Q: How does an antibody grip a site made of glycine-rich loops, which offer mostly backbone, and strands that mix small hydrophobic side chains with charged ones? The target is a DUF2188 domain-containing protein from Actinomycetes, and the binder is an antibody Fv.

Target sequence: MGQRHVVPGGGGGGWKVVGAATGSTESSTNTQADAIDEARRQLENSDGGEILIHGIDGSVRDRRTVQSS

Starting heavy and light chains: VH: QVQLVQSGAEVKKPGASVKVSCKAFGYSFTLHGIHWVRQAPGQGLEWVGWIIPVPGYTNYAQKFQGRVTMTRDTSISTAYMELSRLRSDDTAVYYCARGGIKYYGSDIWGQGTMVTVSS VL: DIQMTQSPSSVSASVGDRVTIACRASESISSYLNWYQQRPGKAPQLLIYAASNLHSGVPSRFSGSGSGTDFTLTINSLQPEDFATYYCQQSYTVRSTFGGGTKLEIK

Predicted starting complex, target first:
């Protein structure tokens, strides 16, 4: 089961998908909605897992479960 | 019993670096952002940046880009802020504070760490 | 970055007075505005989040209002423990910013 974090993209704006295991940016998008969609796609194409969605203050605001495809 | 406990006061010379620690007690460390805020003597509050403990993602205020590094060790629920190439106007109390899950404010603050930079 | 301007920078008042402190943002921050109280020698403490919501344990004599760019903190019937410095903070953008502070002094 994987884990992806959707985080705000800092001073440049936008949003990022960050892998929990690597801590590395895996994708960047213009909107939070697009980042959530991308995180979902990544997990569906692997073992499924959980998306943790962070607010602009850095704290977790929501969680989504993703089944593998 | 929720609290943040910071490391002790530091005295540094210009050009040195300082690393301040902030240990969390009584809550799930990985669910909250950790913010760093400083206050020069007699001055207001200044936001330095934040870190998300998992996955370790950071954002810094523009004036600190290239001089500040925020890290953490989730196994001991501790956040760190390192500020390099210190100058006298970095003299301040440095606070860590917890971001809220359901609220937008920082509801728990550390006691502060005085960092003095003098020649 | 969004600039936050507080006014006044200081105010003298007596116990029992009503005091209003203003905070203006350089651009709209919706309602993402927090207020903190800082007593001398202490860390700041959260008073109000999201413009108007009292944090747990904050006395009802404190209230916040506003949205967009103009916000106020009101203290009704000042108590001796209310003499402190007050800060607003926008949490609308990732790079949060504080107002310059308002020192509330005993007259």
């Amino acid at each position: 089961m994987g884990q992806r974090h959707v985080v705000p993209g800092g001073g440049g704006g936008g949003w990022k998908v960050v892998g929990a295991a690597t801590g590395s940016t895996e994708s960047s998008t213009n909107t939070q909605a697009d980042a959530i969609d991308e995180a979902r796609r990544q997990l569906e194409n692997s073992d499924g897992g959980e998306i943790l969605i962070h607010g602009i203050d850095g704290s977790v605001r929501d969680r989504r479960t993703v089944q593998s495809s | 019993q929720v609290q943040l406990v910071q490391s002790g006061a530091e005295v540094k010379k210009p050009g040195a670096s300082v690393k301040v620690s902030c240990k969390a007690f009584g809550y799930s460390f990985t669910l909250h952002g950790i913010h760093w805020v400083r206050q020069a003597p007699g001055q207001g509050l200044e936001w330095v940046g934040w870190i998300i403990p998992v996955p370790g993602y950071t954002n810094y205020a523009q004036k600190f880009q290239g001089r500040v590094t925020m890290t953490r060790d989730t196994s001991i629920s501790t956040a760190y802020m390192e500020l390099s190439r210190l100058r006298s106007d970095d003299t301040a109390v440095y606070y860590c504070a917890r971001g809220g899950i359901k609220y937008y404010g920082s509801d728990i603050w550390g006691q502060g760490t005085m960092v003095t930079v003098s020649s | 970055d969004i600039q936050m301007t507080q006014s006044p920078s200081s105010v003298s008042a007596s116990v029992g007075d009503r005091v209003t402190i203003a905070c203006r943002a350089s651009e709209s921050i919706s309602s993402y505005l927090n207020w903190y109280q800082q007593r001398p020698g202490k860390a700041p403490q959260l008073l109000i989040y999201a413009a108007s919501n009292l944090h747990s344990g904050v006395p009802s004599r404190f209230s916040g209002s506003g949205s967009g760019t103009d916000f106020t903190l009101t203290i009704n019937s000042l108590q001796p423990e209310d003499f402190a410095t007050y800060y607003c903070q926008q949490s609308y953008t990732v790079r949060s910013t504080f107002g310059g502070g308002t020192k509330l002094e005993i007259k």

A: Such a site generally calls for hydrogen bonds and close packing. All the structures and binding effects here come from computation, not measurement. Numbering runs sequentially along each chain rather than by an antibody scheme. At the start, the heavy chain makes most of the contacts, notably with the target loop from I56 to V60.

Q: Heavy G100, in CDR-H3, only grazes target D57 and S59. Does the heavy G100S mutant gain or lose affinity compared with the start?

A: Neither; predicted affinity is conserved. The serine makes a backbone hydrogen bond with target D57, to no evident benefit. The starting design remains the running best.

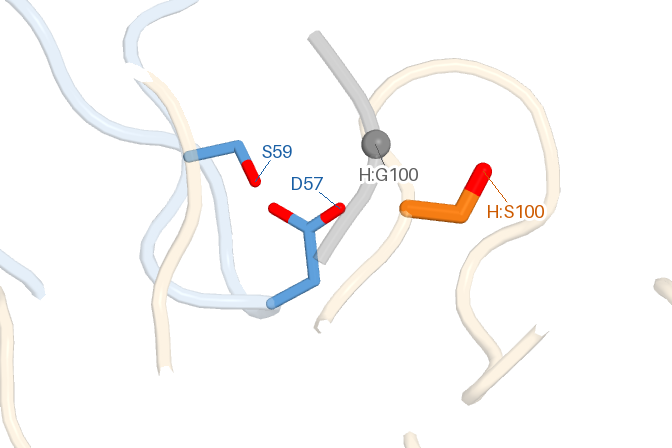
Heavy G100S beside target D57 and S59, with the old side chain gray, the new one orange and target residues blue. Each close-up shows one of several predicted models, with close polar atoms joined by dashes; a bond that most other predictions lack is treated as absent in the text.

Q: Heavy S106 has no lasting target contact, and light S91 brushes target I56. What happens to binding with heavy S106F + light S91M?

A: It likely goes up, and both changes enter the running best. Light M91 packs against target I56 and D57, while heavy F106 stays off the target. Heavy W50 loses its hydrogen bond to target I56 and its packing on D57. Methionine's longer reach may help, but neither change can be credited alone.

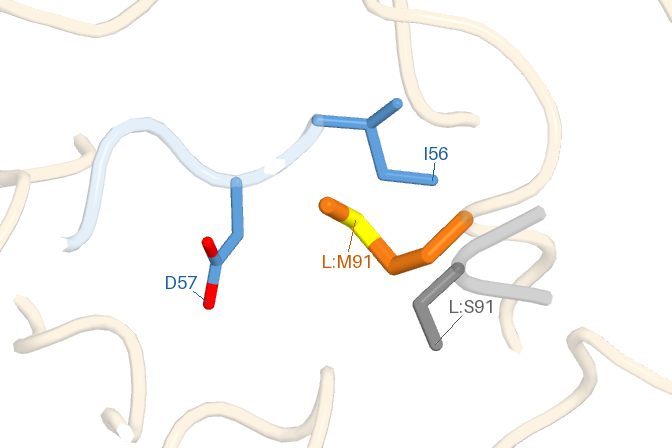
Light S91M with target I56 and D57.

Q: Heavy G100 now has a backbone hydrogen bond with target D57. Is heavy G100R an upgrade over the running best?

A: No, it's a predicted downgrade and is dropped. The backbone bonding shifts to target S59 and R61. Heavy Y57 gains a bond to target K16, but packing on target A20 and I56 diminishes. A bulky, positive side chain may unsettle the fit near target R61.

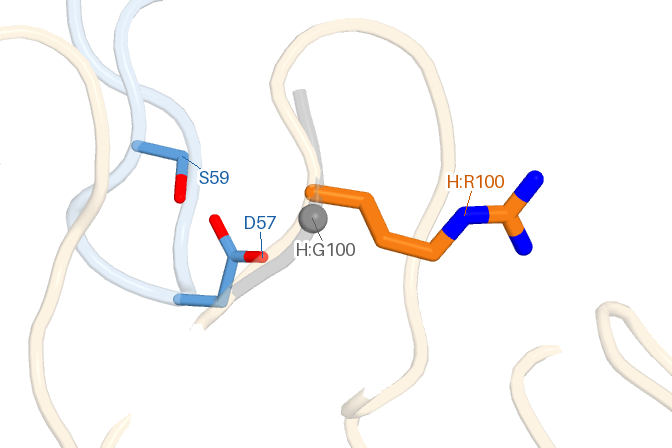
Heavy G100R with target D57 and S59.

Q: Heavy V54, in CDR-H2, rests against target H5 and makes a backbone hydrogen bond with it. Is binding lower or higher after heavy V54Y?

A: Lower, as modelled, so valine stays. Tyrosine keeps the bond but packs against target A20 instead, suggesting that the ring fits poorly beside target H5.

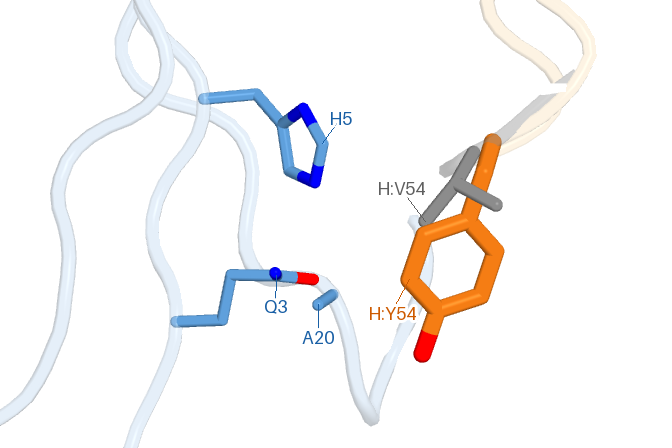
Heavy V54Y with target Q3, H5 and A20.

Q: Heavy G99 makes a backbone hydrogen bond with target S59. Suppose heavy G99A were present. Would this be a poorer binder?

A: No, it is predicted to be a better one, and it becomes the running best. Alanine keeps the bond and adds packing on target D57. Its methyl group probably fills a small gap, outweighing the lost contacts of heavy G100 with target D57 and light M91 with target I56.

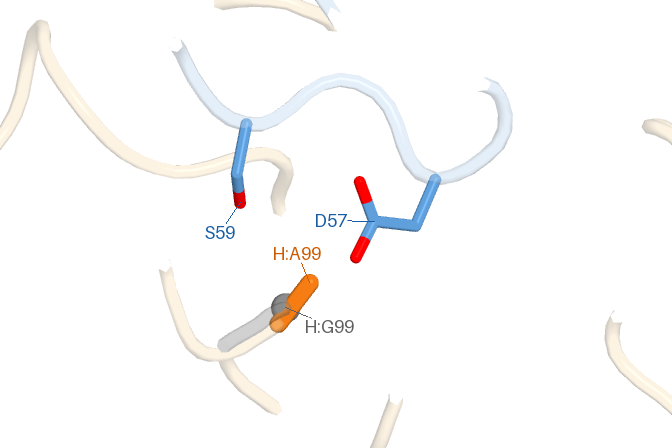
Heavy G99A with target D57 and S59.

Q: Heavy H32 skims target G58 and S59, and heavy N59 skims target P8 through G11. Does heavy H32Q + heavy N59T gain or lose affinity?

A: It loses a great deal of predicted affinity and is set aside. Heavy Q32 grazes target S59, and heavy T59 packs against target G10. These modest shifts don't explain so large a loss or show which change causes it.

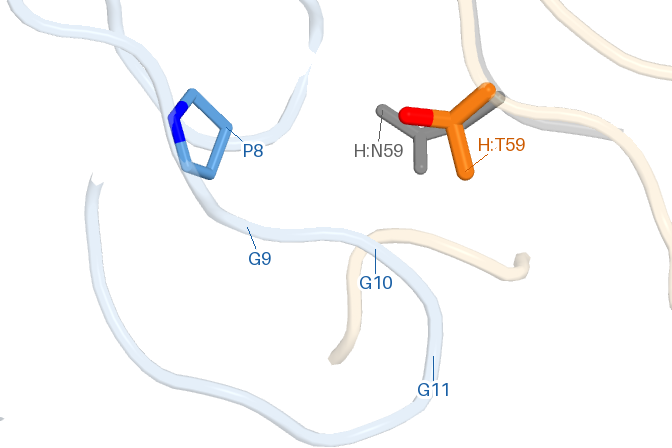
Heavy N59T with target P8, G9, G10 and G11.

Q: In the running best, heavy G100 makes backbone hydrogen bonds with target S59 and R61. What happens to binding with heavy G100S in this setting?

A: It likely goes up, and the serine is kept. The same bonds remain, so contacts don't explain the gain. Serine is less flexible than glycine and may steady the loop. Since the same change is neutral in the starting design, its value seems to depend on the changes adopted since.

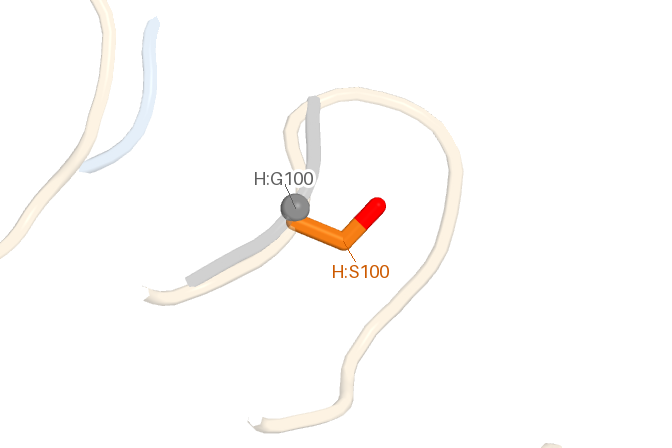
Heavy G100S, with no target residue near enough to draw.

Q: Heavy A99 packs against target D57 and bonds with S59, while light H55 makes no regular target contact. Is heavy A99G + light H55E an upgrade?

A: No, it's a computed downgrade, and neither is kept. Glycine retains the bond but gives up the packing, and light E55 stays off the target. Among other shifts, heavy S100 trades its bond with target S59 for one with D57. The result fits a useful methyl at heavy 99, though the light change may contribute.

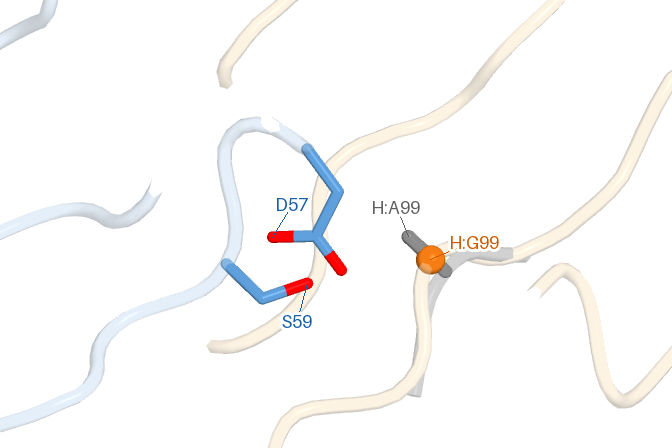
Heavy A99G with target D57 and S59.

Q: Heavy V54 packs and bonds with target H5, and heavy Y103 has a backbone hydrogen bond with target R61. Is binding lower or higher after heavy V54L + heavy Y103W?

A: Lower, by prediction, so the running best stands. Both new residues preserve those contacts, but heavy W50 loses contacts with target I56 and D57, and heavy S100 loses its bond with target S59. Either larger side chain might be nudging the loops out of place.

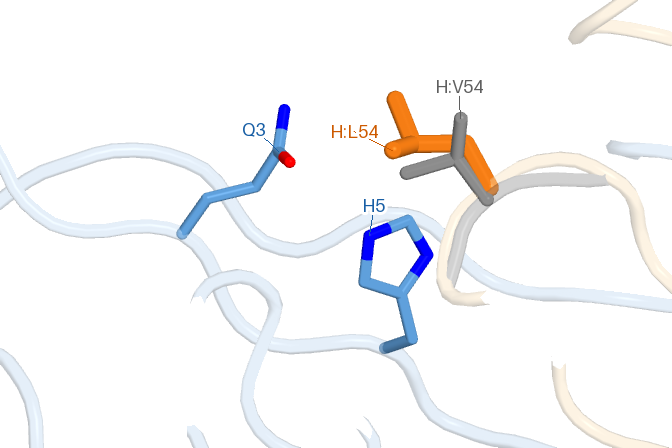
Heavy V54L with target Q3 and H5.

Q: Heavy H35, in CDR-H1, lies against target D57 and hydrogen bonds to its backbone. Suppose heavy H35N were present. Would this be a poorer binder?

A: Yes, a far poorer one in the model, so histidine stays. Asparagine hardly reaches target D57, and new contacts elsewhere with target V18 and G10 don't compensate. It can form hydrogen bonds, but is probably too short to replace the ring here.

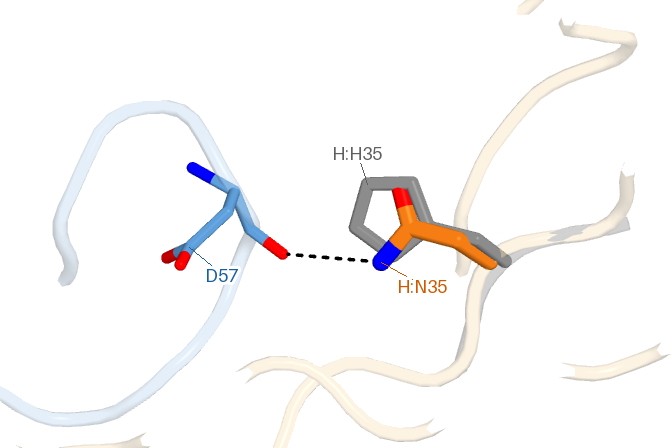
Heavy H35N with target D57.

Q: Heavy P55 packs against target H5 and V18. Heavy Y57 packs against target V7 and K16 and bonds to the backbone of P8. Does heavy P55I + heavy Y57V gain or lose affinity?

A: It gains predicted affinity and becomes the running best. Heavy I55 keeps proline's partners, while heavy V57 only brushes target V7, K16 and V18. Heavy W50 gains packing on target I56, and heavy V54 loses its bond with target H5. The contacts alone don't account for the gain; perhaps the pair lets CDR-H2 settle more comfortably against the strands.

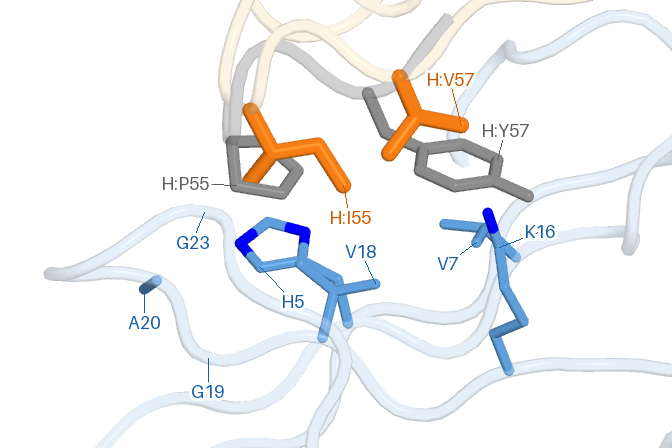
Heavy P55I + heavy Y57V with target residues including H5, V7, K16 and V18.

Q: Light N53, in CDR-L2, has no persistent contact with the target. What happens to binding in the light N53T mutant?

A: It likely stays put, and the change is not adopted. Threonine is no more engaged, which probably explains the tolerance, although heavy V57 picks up packing on target V18.

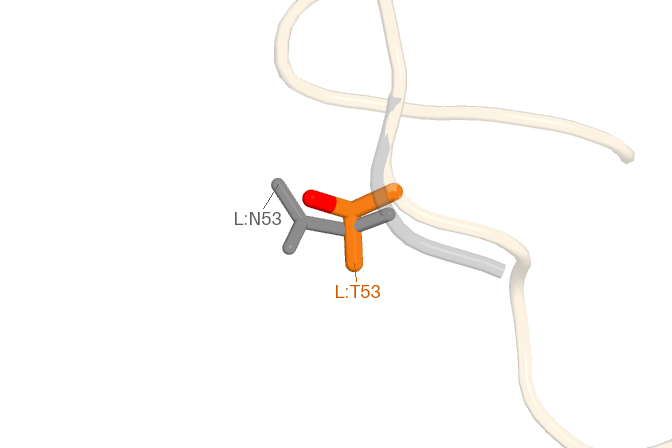
Light N53T, with no target residue near enough to draw.

Q: Heavy Y103 has its backbone bond with target R61, and light V94 sits against target P8 and I56. Is heavy Y103E + light V94P an upgrade?

A: No, it's a large predicted downgrade and is discarded. Light P94 keeps the packing, but heavy E103 disengages, and heavy W50 loses its hold on target I56 and D57. The new charge or proline's rigid backbone could be responsible. An acid placed near an arginine does not guarantee a salt bridge.

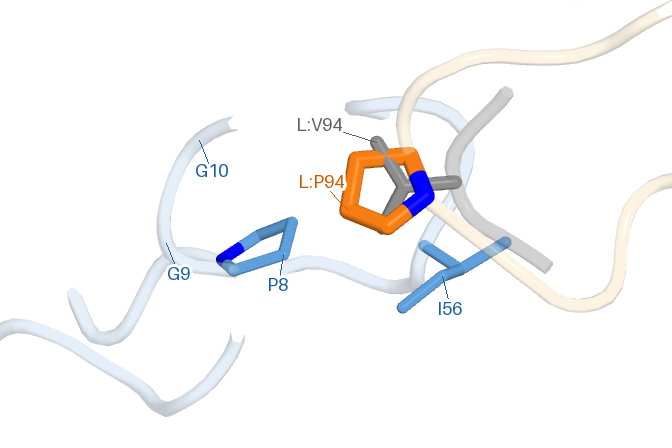
Light V94P with target P8, G9, G10 and I56.

Q: Heavy W50 spans target P8, I56, D57 and G58 and bonds to the I56 backbone. Heavy A99 contacts target D57 and S59. Is binding lower or higher after heavy W50F + heavy A99R?

A: Much lower, as computed, so neither is kept. No reliable bound arrangement emerges, leaving no contacts to interpret. Phenylalanine lacks tryptophan's breadth and hydrogen bond donor, and arginine may overfill alanine's space; either could matter.

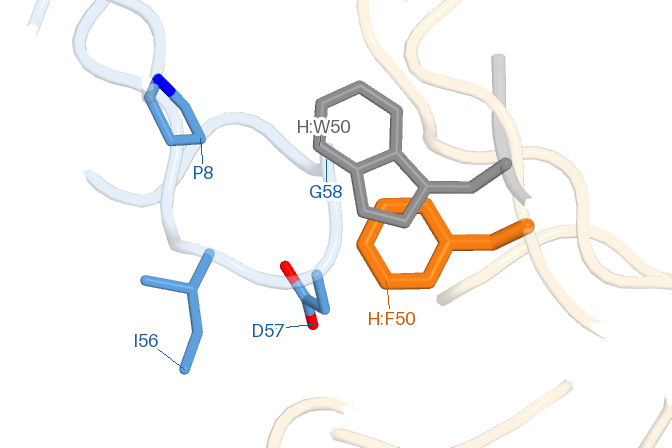
Heavy W50F with target P8, I56, D57 and G58.

Q: Heavy S28 doesn't consistently touch the target. Suppose heavy S28T were present. Would this be a poorer binder?

A: No, it is expected to be about as good as before, and the running best is unchanged. Threonine also makes no lasting contact, so its extra methyl presumably has nothing to engage.

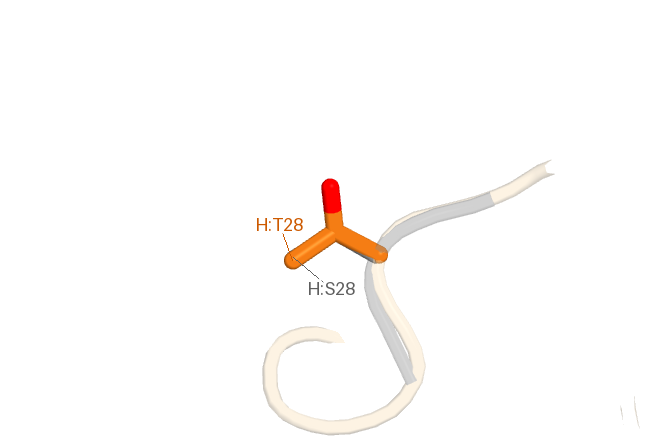
Heavy S28T, with no target residue near enough to draw.

Q: Heavy I101 and heavy Y103 both make backbone hydrogen bonds with target R61. Does heavy I101F + heavy Y103N gain or lose affinity?

A: It loses predicted affinity by a wide margin and is dropped. Both bonds survive, but heavy S100 loses its bond with target S59, and heavy Y104 its packing on target G55. One or both original side chains may help shape CDR-H3 for their neighbours.

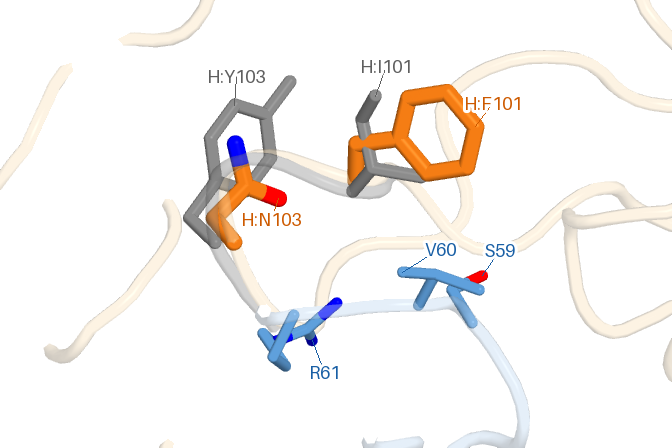
Heavy I101F + heavy Y103N with target S59, V60 and R61.

Q: Heavy L31 packs against target V60, and their backbones share a hydrogen bond. What happens to binding with heavy L31F?

A: It likely stays put, so leucine remains. Phenylalanine keeps both contacts and also reaches target R63, but that extra packing apparently adds little.

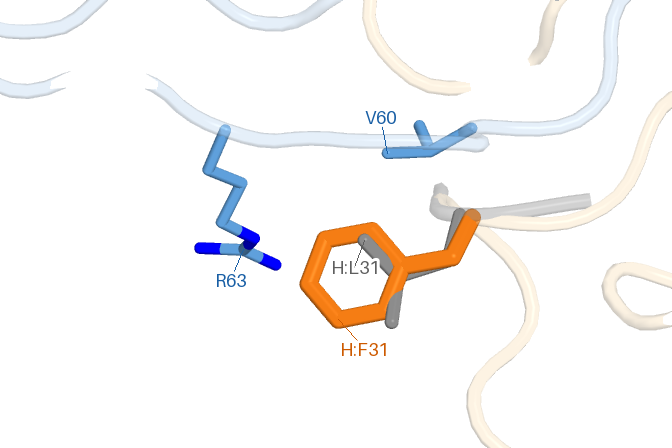
Heavy L31F with target V60 and R63.

Q: Heavy A99 still packs against target D57 and bonds with S59. Is heavy A99Y an upgrade over the running best?

A: No, it's a steep predicted downgrade, and alanine stays. The mutant has no dependable modelled complex. A space that suits a methyl group probably cannot hold an aromatic ring.

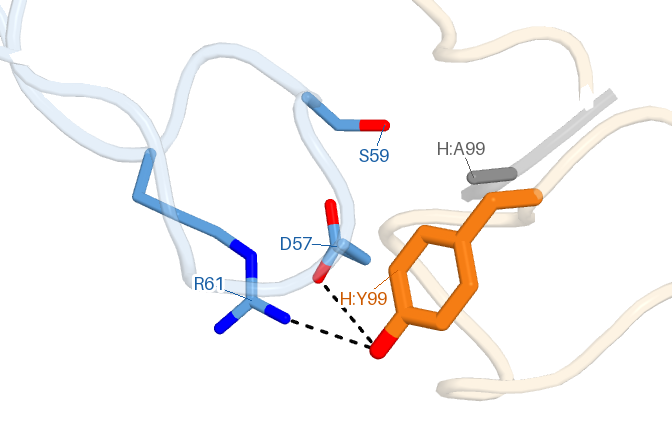
Heavy A99Y with target D57, S59 and R61.

Q: Which design is best overall?

A: It carries heavy P55I + Y57V + G99A + G100S + S106F and light S91M. It is predicted to bind far better than the start, with a confidently modelled interface.

Final sequences: VH: QVQLVQSGAEVKKPGASVKVSCKAFGYSFTLHGIHWVRQAPGQGLEWVGWIIPVIGVTNYAQKFQGRVTMTRDTSISTAYMELSRLRSDDTAVYYCARASIKYYGFDIWGQGTMVTVSS VL: DIQMTQSPSSVSASVGDRVTIACRASESISSYLNWYQQRPGKAPQLLIYAASNLHSGVPSRFSGSGSGTDFTLTINSLQPEDFATYYCQQMYTVRSTFGGGTKLEIK

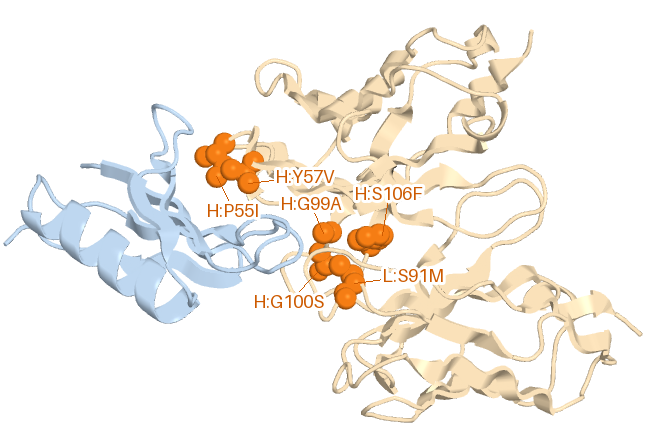
The whole final complex, with the target pale blue, the binder pale orange and side chains that differ from the start as orange spheres.

Q: What does this target want from a binder?

A: The predictions favor a close fit around target I56 to R61. That means histidine at heavy 35 to reach the target D57 backbone, and alanine at heavy 99 to pack beside it. The broad rings of heavy W50 and Y104 cover this stretch, joined by hydrophobic light M91 and V94. Heavy L31, G33, S100, I101 and Y103 supply backbone hydrogen bonds, with serine preferred at heavy 100 once the earlier changes are present. Along the target strands, branched aliphatic residues at heavy 52, 54 and 55 meet target H5, V7 and V18.

The predictions disfavor bulk at heavy 99, arginine at heavy 100, tyrosine at heavy 54 and the shorter asparagine at heavy 35. Replacing heavy W50 or Y103 also looks risky, as does heavy H32Q + N59T, though that evidence comes only from paired changes.